Residue replacements in a nanobody against a DUF465 domain-containing protein

Target, a DUF465 domain-containing protein from Rhodobacterales: MTRTPHRLADDFPGHRERLADLRRTDAHLARLAAEYDALNERIHLSEINVMPLEDLEEVQCRKERAALKDAIYATLTRAPA

Starting nanobody (VHH): EVQLVESGGGLVQPGGSLRLSCAASGFSFGTYAMSWVRQAPGKGLEWVADIISSGSSTYYVDSVKGRFTISRDNAKKSLYLQMNSLRAEDTAVYYCARIRWTANPTPLILHRGQGTLVTVSS

Computed backbone of the complex, before any changes:
């Protein structure tokens, strides 16, 4: 089924239902998740040598993925105003 | 170092079309989300369209939906905006922007070019 590590649902086990709900109902979270998934797939393709990234590009992609994960976590844990 | 060079602007009559291009260099283009933003005379910046790093998802401000299409070619390190059914209110300097998504719904603009002027007038 899943060949790509670091899928969002696996990274937030205590928030799976809220993550799925917000991806459907919150345009901003959907945008963050779509970019996370795109970067995660790109990193995976580099790790398995299907589409290698240069070293500095791969480091930058991992930093951006981590930043997106943090932004998603902040959204998942934000108290309602 | 980081360069974004817009082209394709000009004078066009209402109802006309233009295609904007942006040539990117100095960074890993295919790993960043990109935007077109515009600034009408005497106004602030307005987000027009966004595209995720892979190109598979796009987003538009309501006023341009159905008329503008953002696309990218990561192999050519290029970003595009096809603008159809142009209106006088679309007159602006259009900027290609490298962006970063955050928890804030407004993304950060990391870099933008010098812009290309689009004038829509009879």
């Amino acid at each position: 089924m899943t060949r790509t590590p670091h899928r969002l649902a696996d990274d937030f086990p205590g928030h799976r239902e809220r993550l799925a709900d917000l991806r459907r109902t919150d345009a901003h979270l959907a945008r963050l998740a779509a970019e996370y998934d795109a970067l995660n797939e790109r990193i995976h393709l580099s790790e398995i040598n299907v589409m290698p990234l240069e070293d500095l590009e791969e480091v930058q992609c991992r930093k951006e993925r981590a930043a997106l994960k943090d932004a998603i976590y902040a959204t998942l844990t934000r108290a309602p105003a | 170092e980081v360069q974004l060079v817009e082209s394709g602007g000009g004078l066009v009559q209402p109802g006309g079309s233009l295609r904007l291009s942006c040539a990117a260099s100095g960074f890993s283009f295919g790993t960043y989300a990109m935007s077109w933003v515009r600034q009408a005379p005497g106004k602030g910046l307005e987000w027009v369209a966004d595209i995720i790093s892979s190109g598979s998802s796009t987003y538009y401000v309501d006023s341009v939906k159905g008329r503008f299409t953002i696309s990218r070619d990561n192999a050519k390190k290029s970003l595009y905006l096809q603008m159809n059914s142009l209106r006088a209110e679309d007159t602006a300097v259009y900027y290609c922007a490298r962006i970063r998504w955050t928890a804030n719904p407004t993304p950060l603009i990391l870099h933008r070019g010098q812009g290309t002027l689009v004038t829509v007038s009879s």

The site was a largely helical surface that mixed charged and nonpolar side chains. At the start, the nanobody's CDR1 lay against target E57, Q60, C61 and E64, and CDR2 against target R31, A34 and E35. CDR3 spanned both regions, touching target H28, R31, L32, E35 and E64.

All structures and binding outcomes here were predicted by computation, and none was measured. Numbering runs sequentially along each chain rather than by an antibody scheme, and residues belong to the nanobody unless labelled as the target's.

1. S54I, in CDR2, was expected to make little difference. Serine had only grazed target A38, whereas isoleucine packed against it. A nonpolar side chain is a reasonable partner for alanine, but this contact apparently added too little to matter, and the starting design was retained.

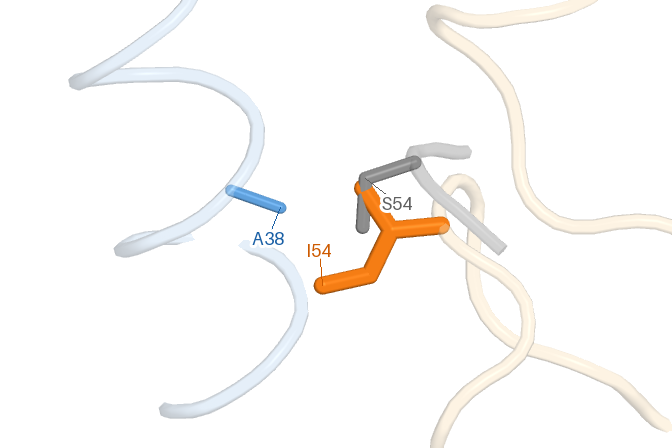
S54I beside target A38, with the old side chain in gray, the new one in orange and target residues in blue. These views use one predicted model apiece and draw its polar contacts as dashes; a bond that most other predictions lack is treated as absent in the text.

2. T31W+W101S was expected to hurt. In CDR1, T31 had rested on target C61, while W101 of CDR3 had covered target R31, L32 and E35. The variant could not be placed reliably on the target. Serine probably gave up the broad contact of an aromatic ring, and tryptophan may have crowded position 31, but the two effects could not be separated. Both replacements were dropped.

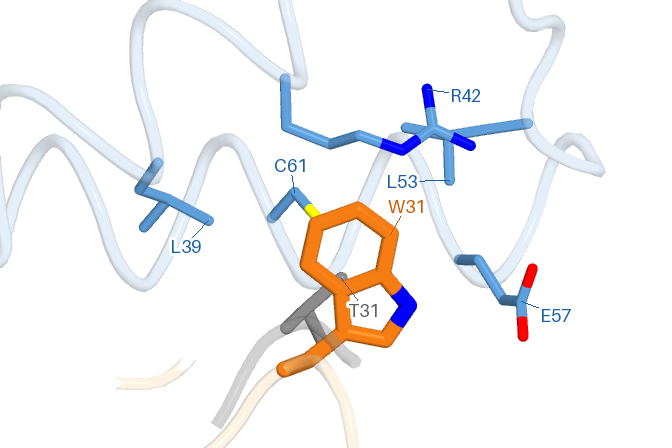
T31W with target L39, R42, L53, E57 and C61.

3. D50R+N104Q was expected to hurt badly. D50 in CDR2 had lightly touched target R31, as N104 in CDR3 had target H28, and no dependable binding arrangement emerged for the variant. Turning a negative charge positive beside an arginine could cause repulsion, although the longer amide at 104 may have contributed. Neither was kept.

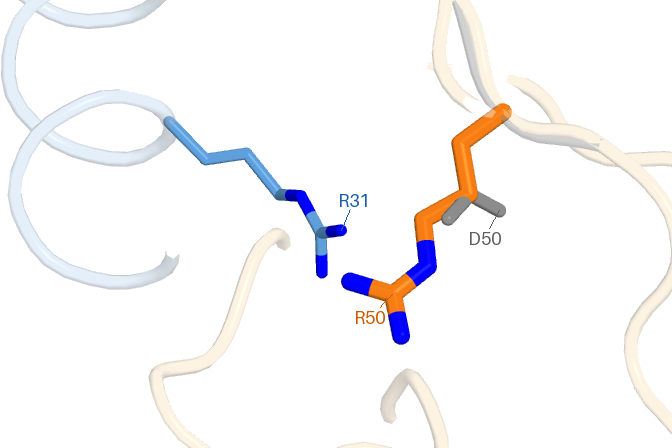
D50R near target R31, with the variant laid onto the earlier design's pose.

4. R100D, in CDR3, was expected to hurt severely. Arginine had formed a salt bridge with target E64, and with aspartate the nanobody's position became uncertain. The short, negative side chain presumably both removed that attraction and repelled the glutamate. R100 stayed.

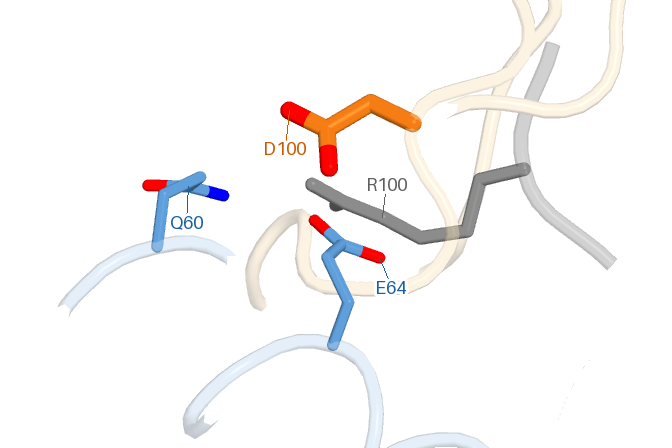
R100D overlaid on the earlier pose, with target Q60 and E64.

5. The pair A33K+S54I was expected to hurt. A33 in CDR1 and S54 had made only glancing contact with target E35 and A38, respectively, and the variant's contacts could not be assigned. Since S54I alone had been neutral, lysine was the likelier cause, perhaps because it lacked room despite the opposite charge nearby. The starting design remained the best design so far.

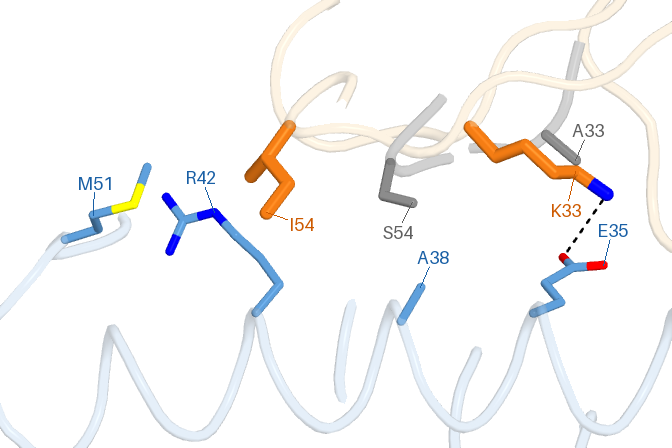
A33K+S54I with target E35, A38, R42 and M51.

6. F27H+Y59Q was expected to help, and it became the best design so far. In CDR1, F27 had made no consistent target contact, whereas histidine brushed target L56. In CDR2, glutamine preserved tyrosine's packing on target R31 and added a hydrogen bond, for which an amide oxygen is a good acceptor. S28 also shifted its packing from target E57 to target Q60. This step alone could not divide the credit between the replacements.

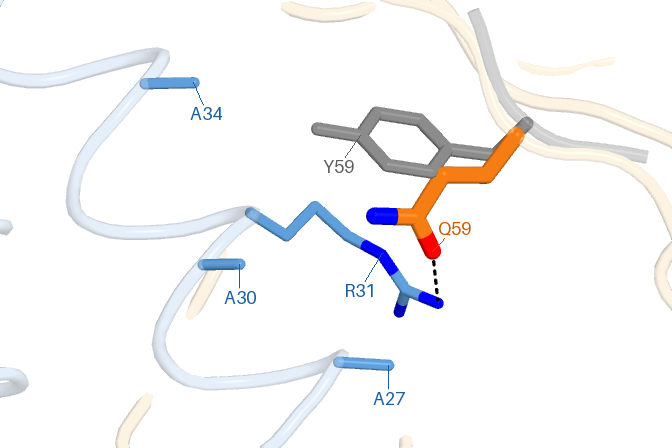
Y59Q with target A27, A30, R31 and A34.

7. R100N was expected to hurt greatly and was discarded. Where arginine had paired with target E64, asparagine left no clearly defined complex. Because asparagine is neutral, repulsion could not be the whole explanation at this position. Losing arginine's positive charge or reach seemed to be enough.

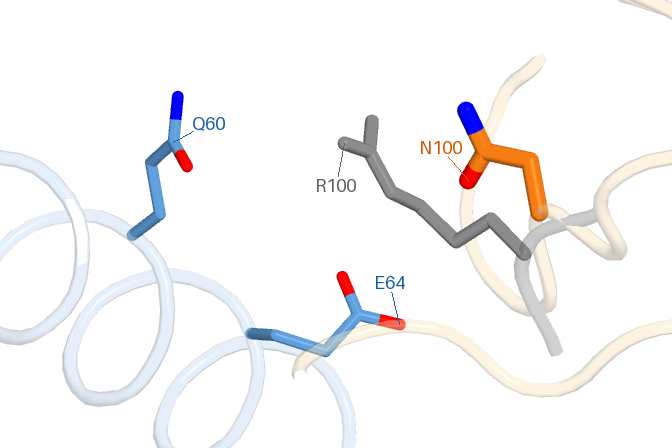
R100N with target Q60 and E64.

8. The replacement A33H was expected to hurt badly. Alanine had just reached target E35, and the histidine variant had no trustworthy placement. Together with the lysine result, this suggested a space too tight for large side chains, so alanine was retained.

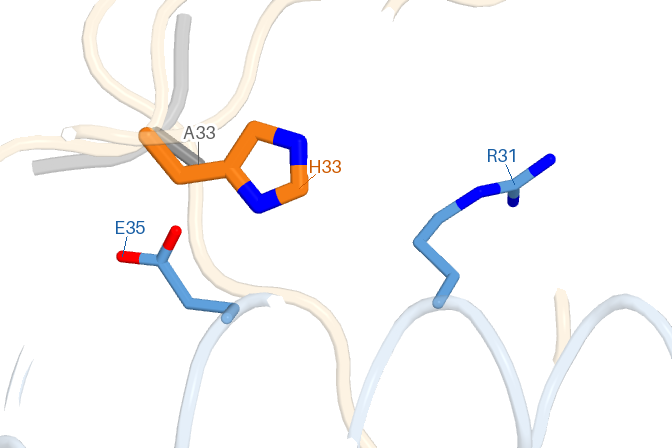
A33H with target R31 and E35.

9. S57K, in CDR2, was expected to hurt a great deal and was set aside. Serine had lacked any steady target contact, so no lost bond explained why the variant's placement was uncertain. One possibility was that the long, positive lysine came too close to target R31.

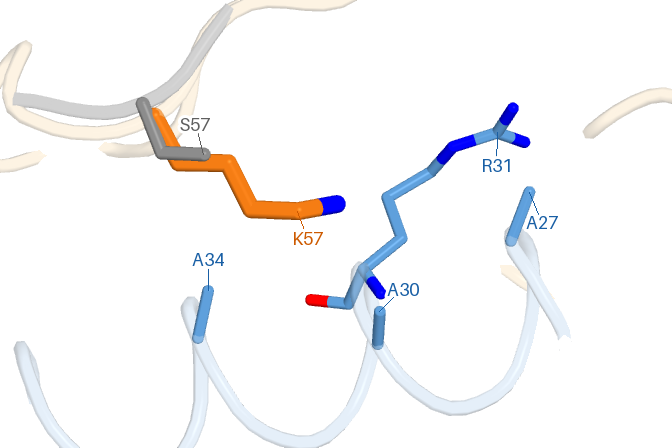
S57K superimposed on the earlier pose, with target A27, A30, R31 and A34.

10. R100E was expected to hurt severely. The salt-bridged arrangement at target E64 again gave way to an unresolved complex. Glutamate is longer than aspartate but equally negative, and all three replacements at 100 pointed to a need for arginine's charge pairing. Arginine was kept.

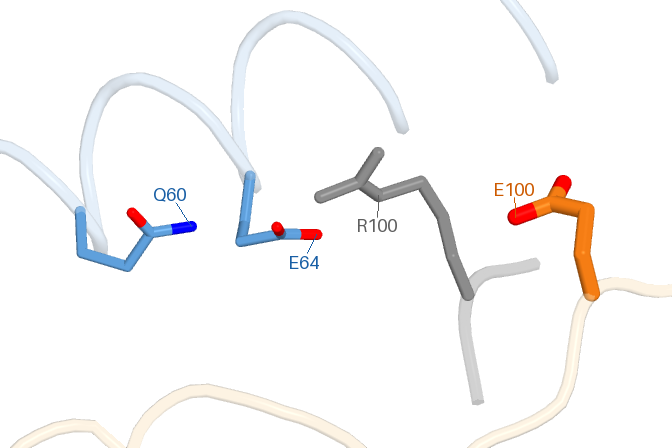
R100E laid onto the earlier pose, with target Q60 and E64.

11. Together, H27N+S53K were expected to hurt greatly. H27 had only brushed target L56, but S53 in CDR2 had made two hydrogen bonds with target E35, one involving backbone. The new contacts could not be established. Lysine may have disrupted a close fit that its charge could not make up for, although H27N could have shared the blame. Neither was carried forward.

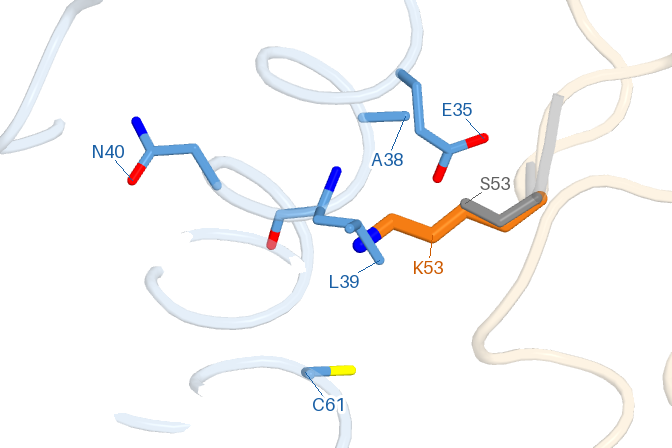
S53K overlaid on the earlier pose, with target E35, A38, L39, N40 and C61.

12. R98T, at the base of CDR3, was expected to help and joined the best design so far. Neither residue touched the target consistently. The only new feature was that R100 lay near target K63, a meeting of positive charges that would normally be unfavorable. The contacts therefore did not explain the gain.

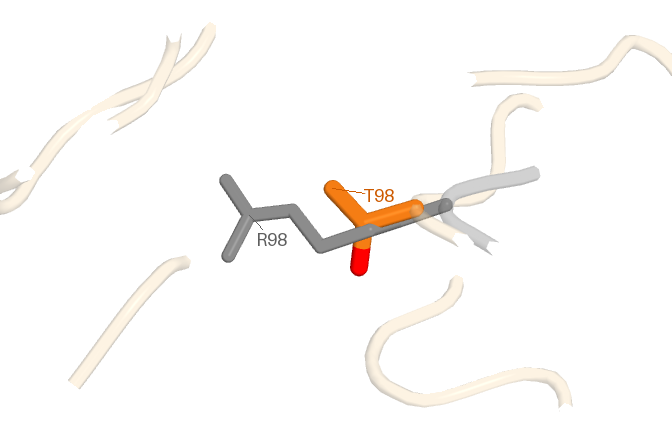
R98T, with no target residue close enough to be drawn.

13. The reversion H27F was expected to hurt. Histidine by now packed on target L56, whereas phenylalanine made no lasting contact. S28 gained a hydrogen bond to target E57 and R100 no longer lay near target K63, but S28 and Y32 lost their packing on target Q60 and E64, respectively. This single replacement indicated that histidine contributed in its own right, possibly by seating CDR1, and it stayed.

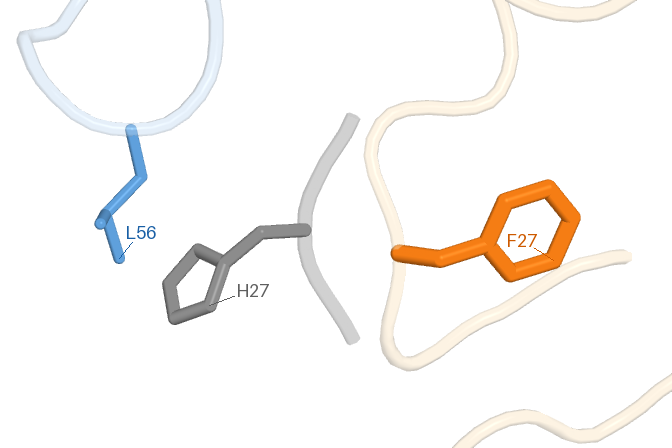
H27F beside target L56.

14. W101Y was expected to help, giving a new best design so far. Tyrosine maintained the packing on target R31, L32 and E35 and added a hydrogen bond to that arginine. D50 and S57 also gained hydrogen bonds to target R31. The smaller ring with its polar hydroxyl apparently let several groups gather around the arginine while still covering the helix.

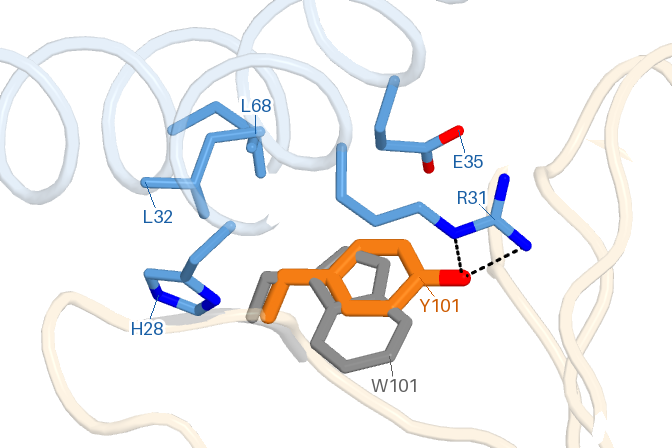
W101Y with target H28, R31, L32, E35 and L68.

15. In CDR1, Y32L was expected to hurt. Tyrosine had hydrogen-bonded to target Q60 and lain against both it and target E64. Leucine, shorter and without a hydroxyl, kept only the packing on target E64. The lost glutamine contacts probably accounted for the cost, and tyrosine remained.

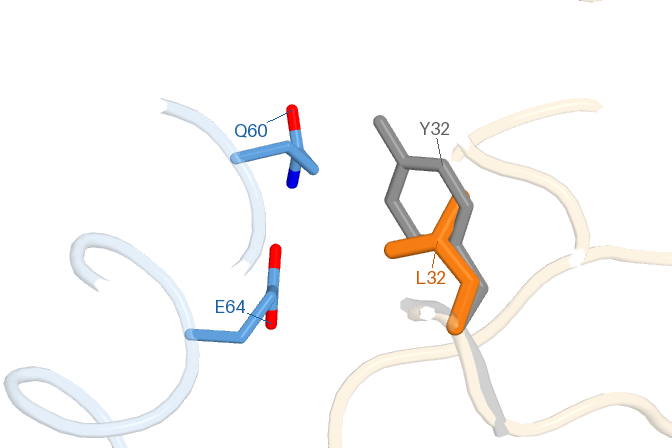
Y32L with target Q60 and E64.

16. T58V, in CDR2, was expected neither to help nor to hurt. The two side chains have similar shapes, and each residue merely skimmed target R31, suggesting that the hydroxyl mattered little. The replacement was not adopted.

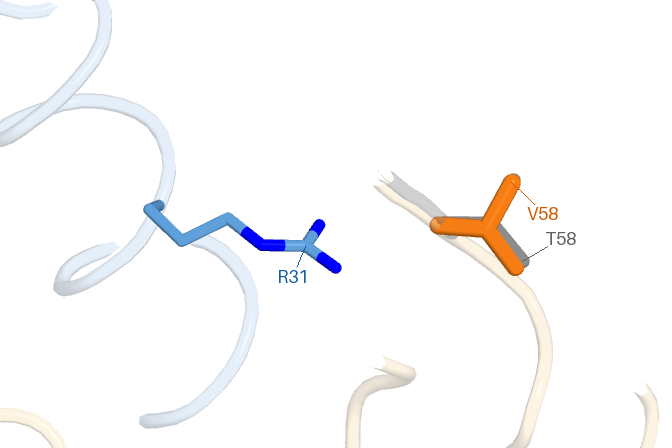
T58V beside target R31.

The best design overall carried F27H+Y59Q+R98T+W101Y: EVQLVESGGGLVQPGGSLRLSCAASGHSFGTYAMSWVRQAPGKGLEWVADIISSGSSTQYVDSVKGRFTISRDNAKKSLYLQMNSLRAEDTAVYYCATIRYTANPTPLILHRGQGTLVTVSS

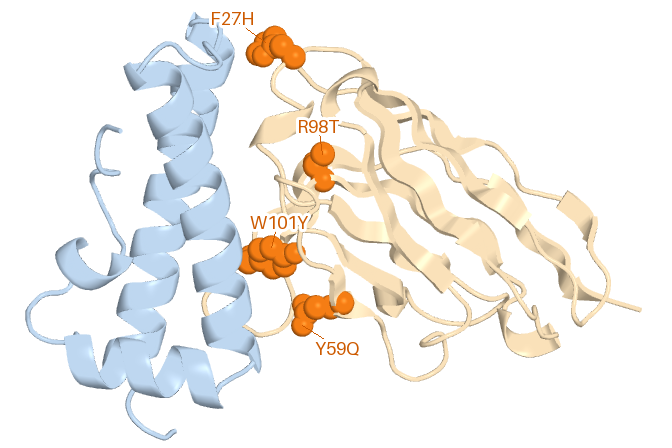
The final complex, with the target in pale blue, the nanobody in pale orange and side chains that differ from the start as orange spheres.

This design was predicted to bind far better than the starting nanobody, although its modelled interface was only moderately certain.

Around target R31, the predictions favored an aromatic ring able to hydrogen-bond, Y101, supported by acidic or neutral polar partners. In the final model D50 formed a salt bridge with this arginine, S57 hydrogen-bonded to it and Q59 packed against it. Nearby, small polar S53 bonded to target E35, nonpolar I52 covered target A34 and E35, and residues 102 to 104 made backbone hydrogen bonds with target H28.

Across the site, they favored positive R100 opposite target E64, the ring and hydroxyl of Y32 at target Q60, and H27 against target L56, as well as T98 away from the contacts. They disfavored acidic or neutral replacements at 100, bulk at 33, leucine at 32 and lysine at 57. Less certainly, because each came with a second replacement, they also disfavored long positive side chains at 50 and 53 and loss of the ring at 101.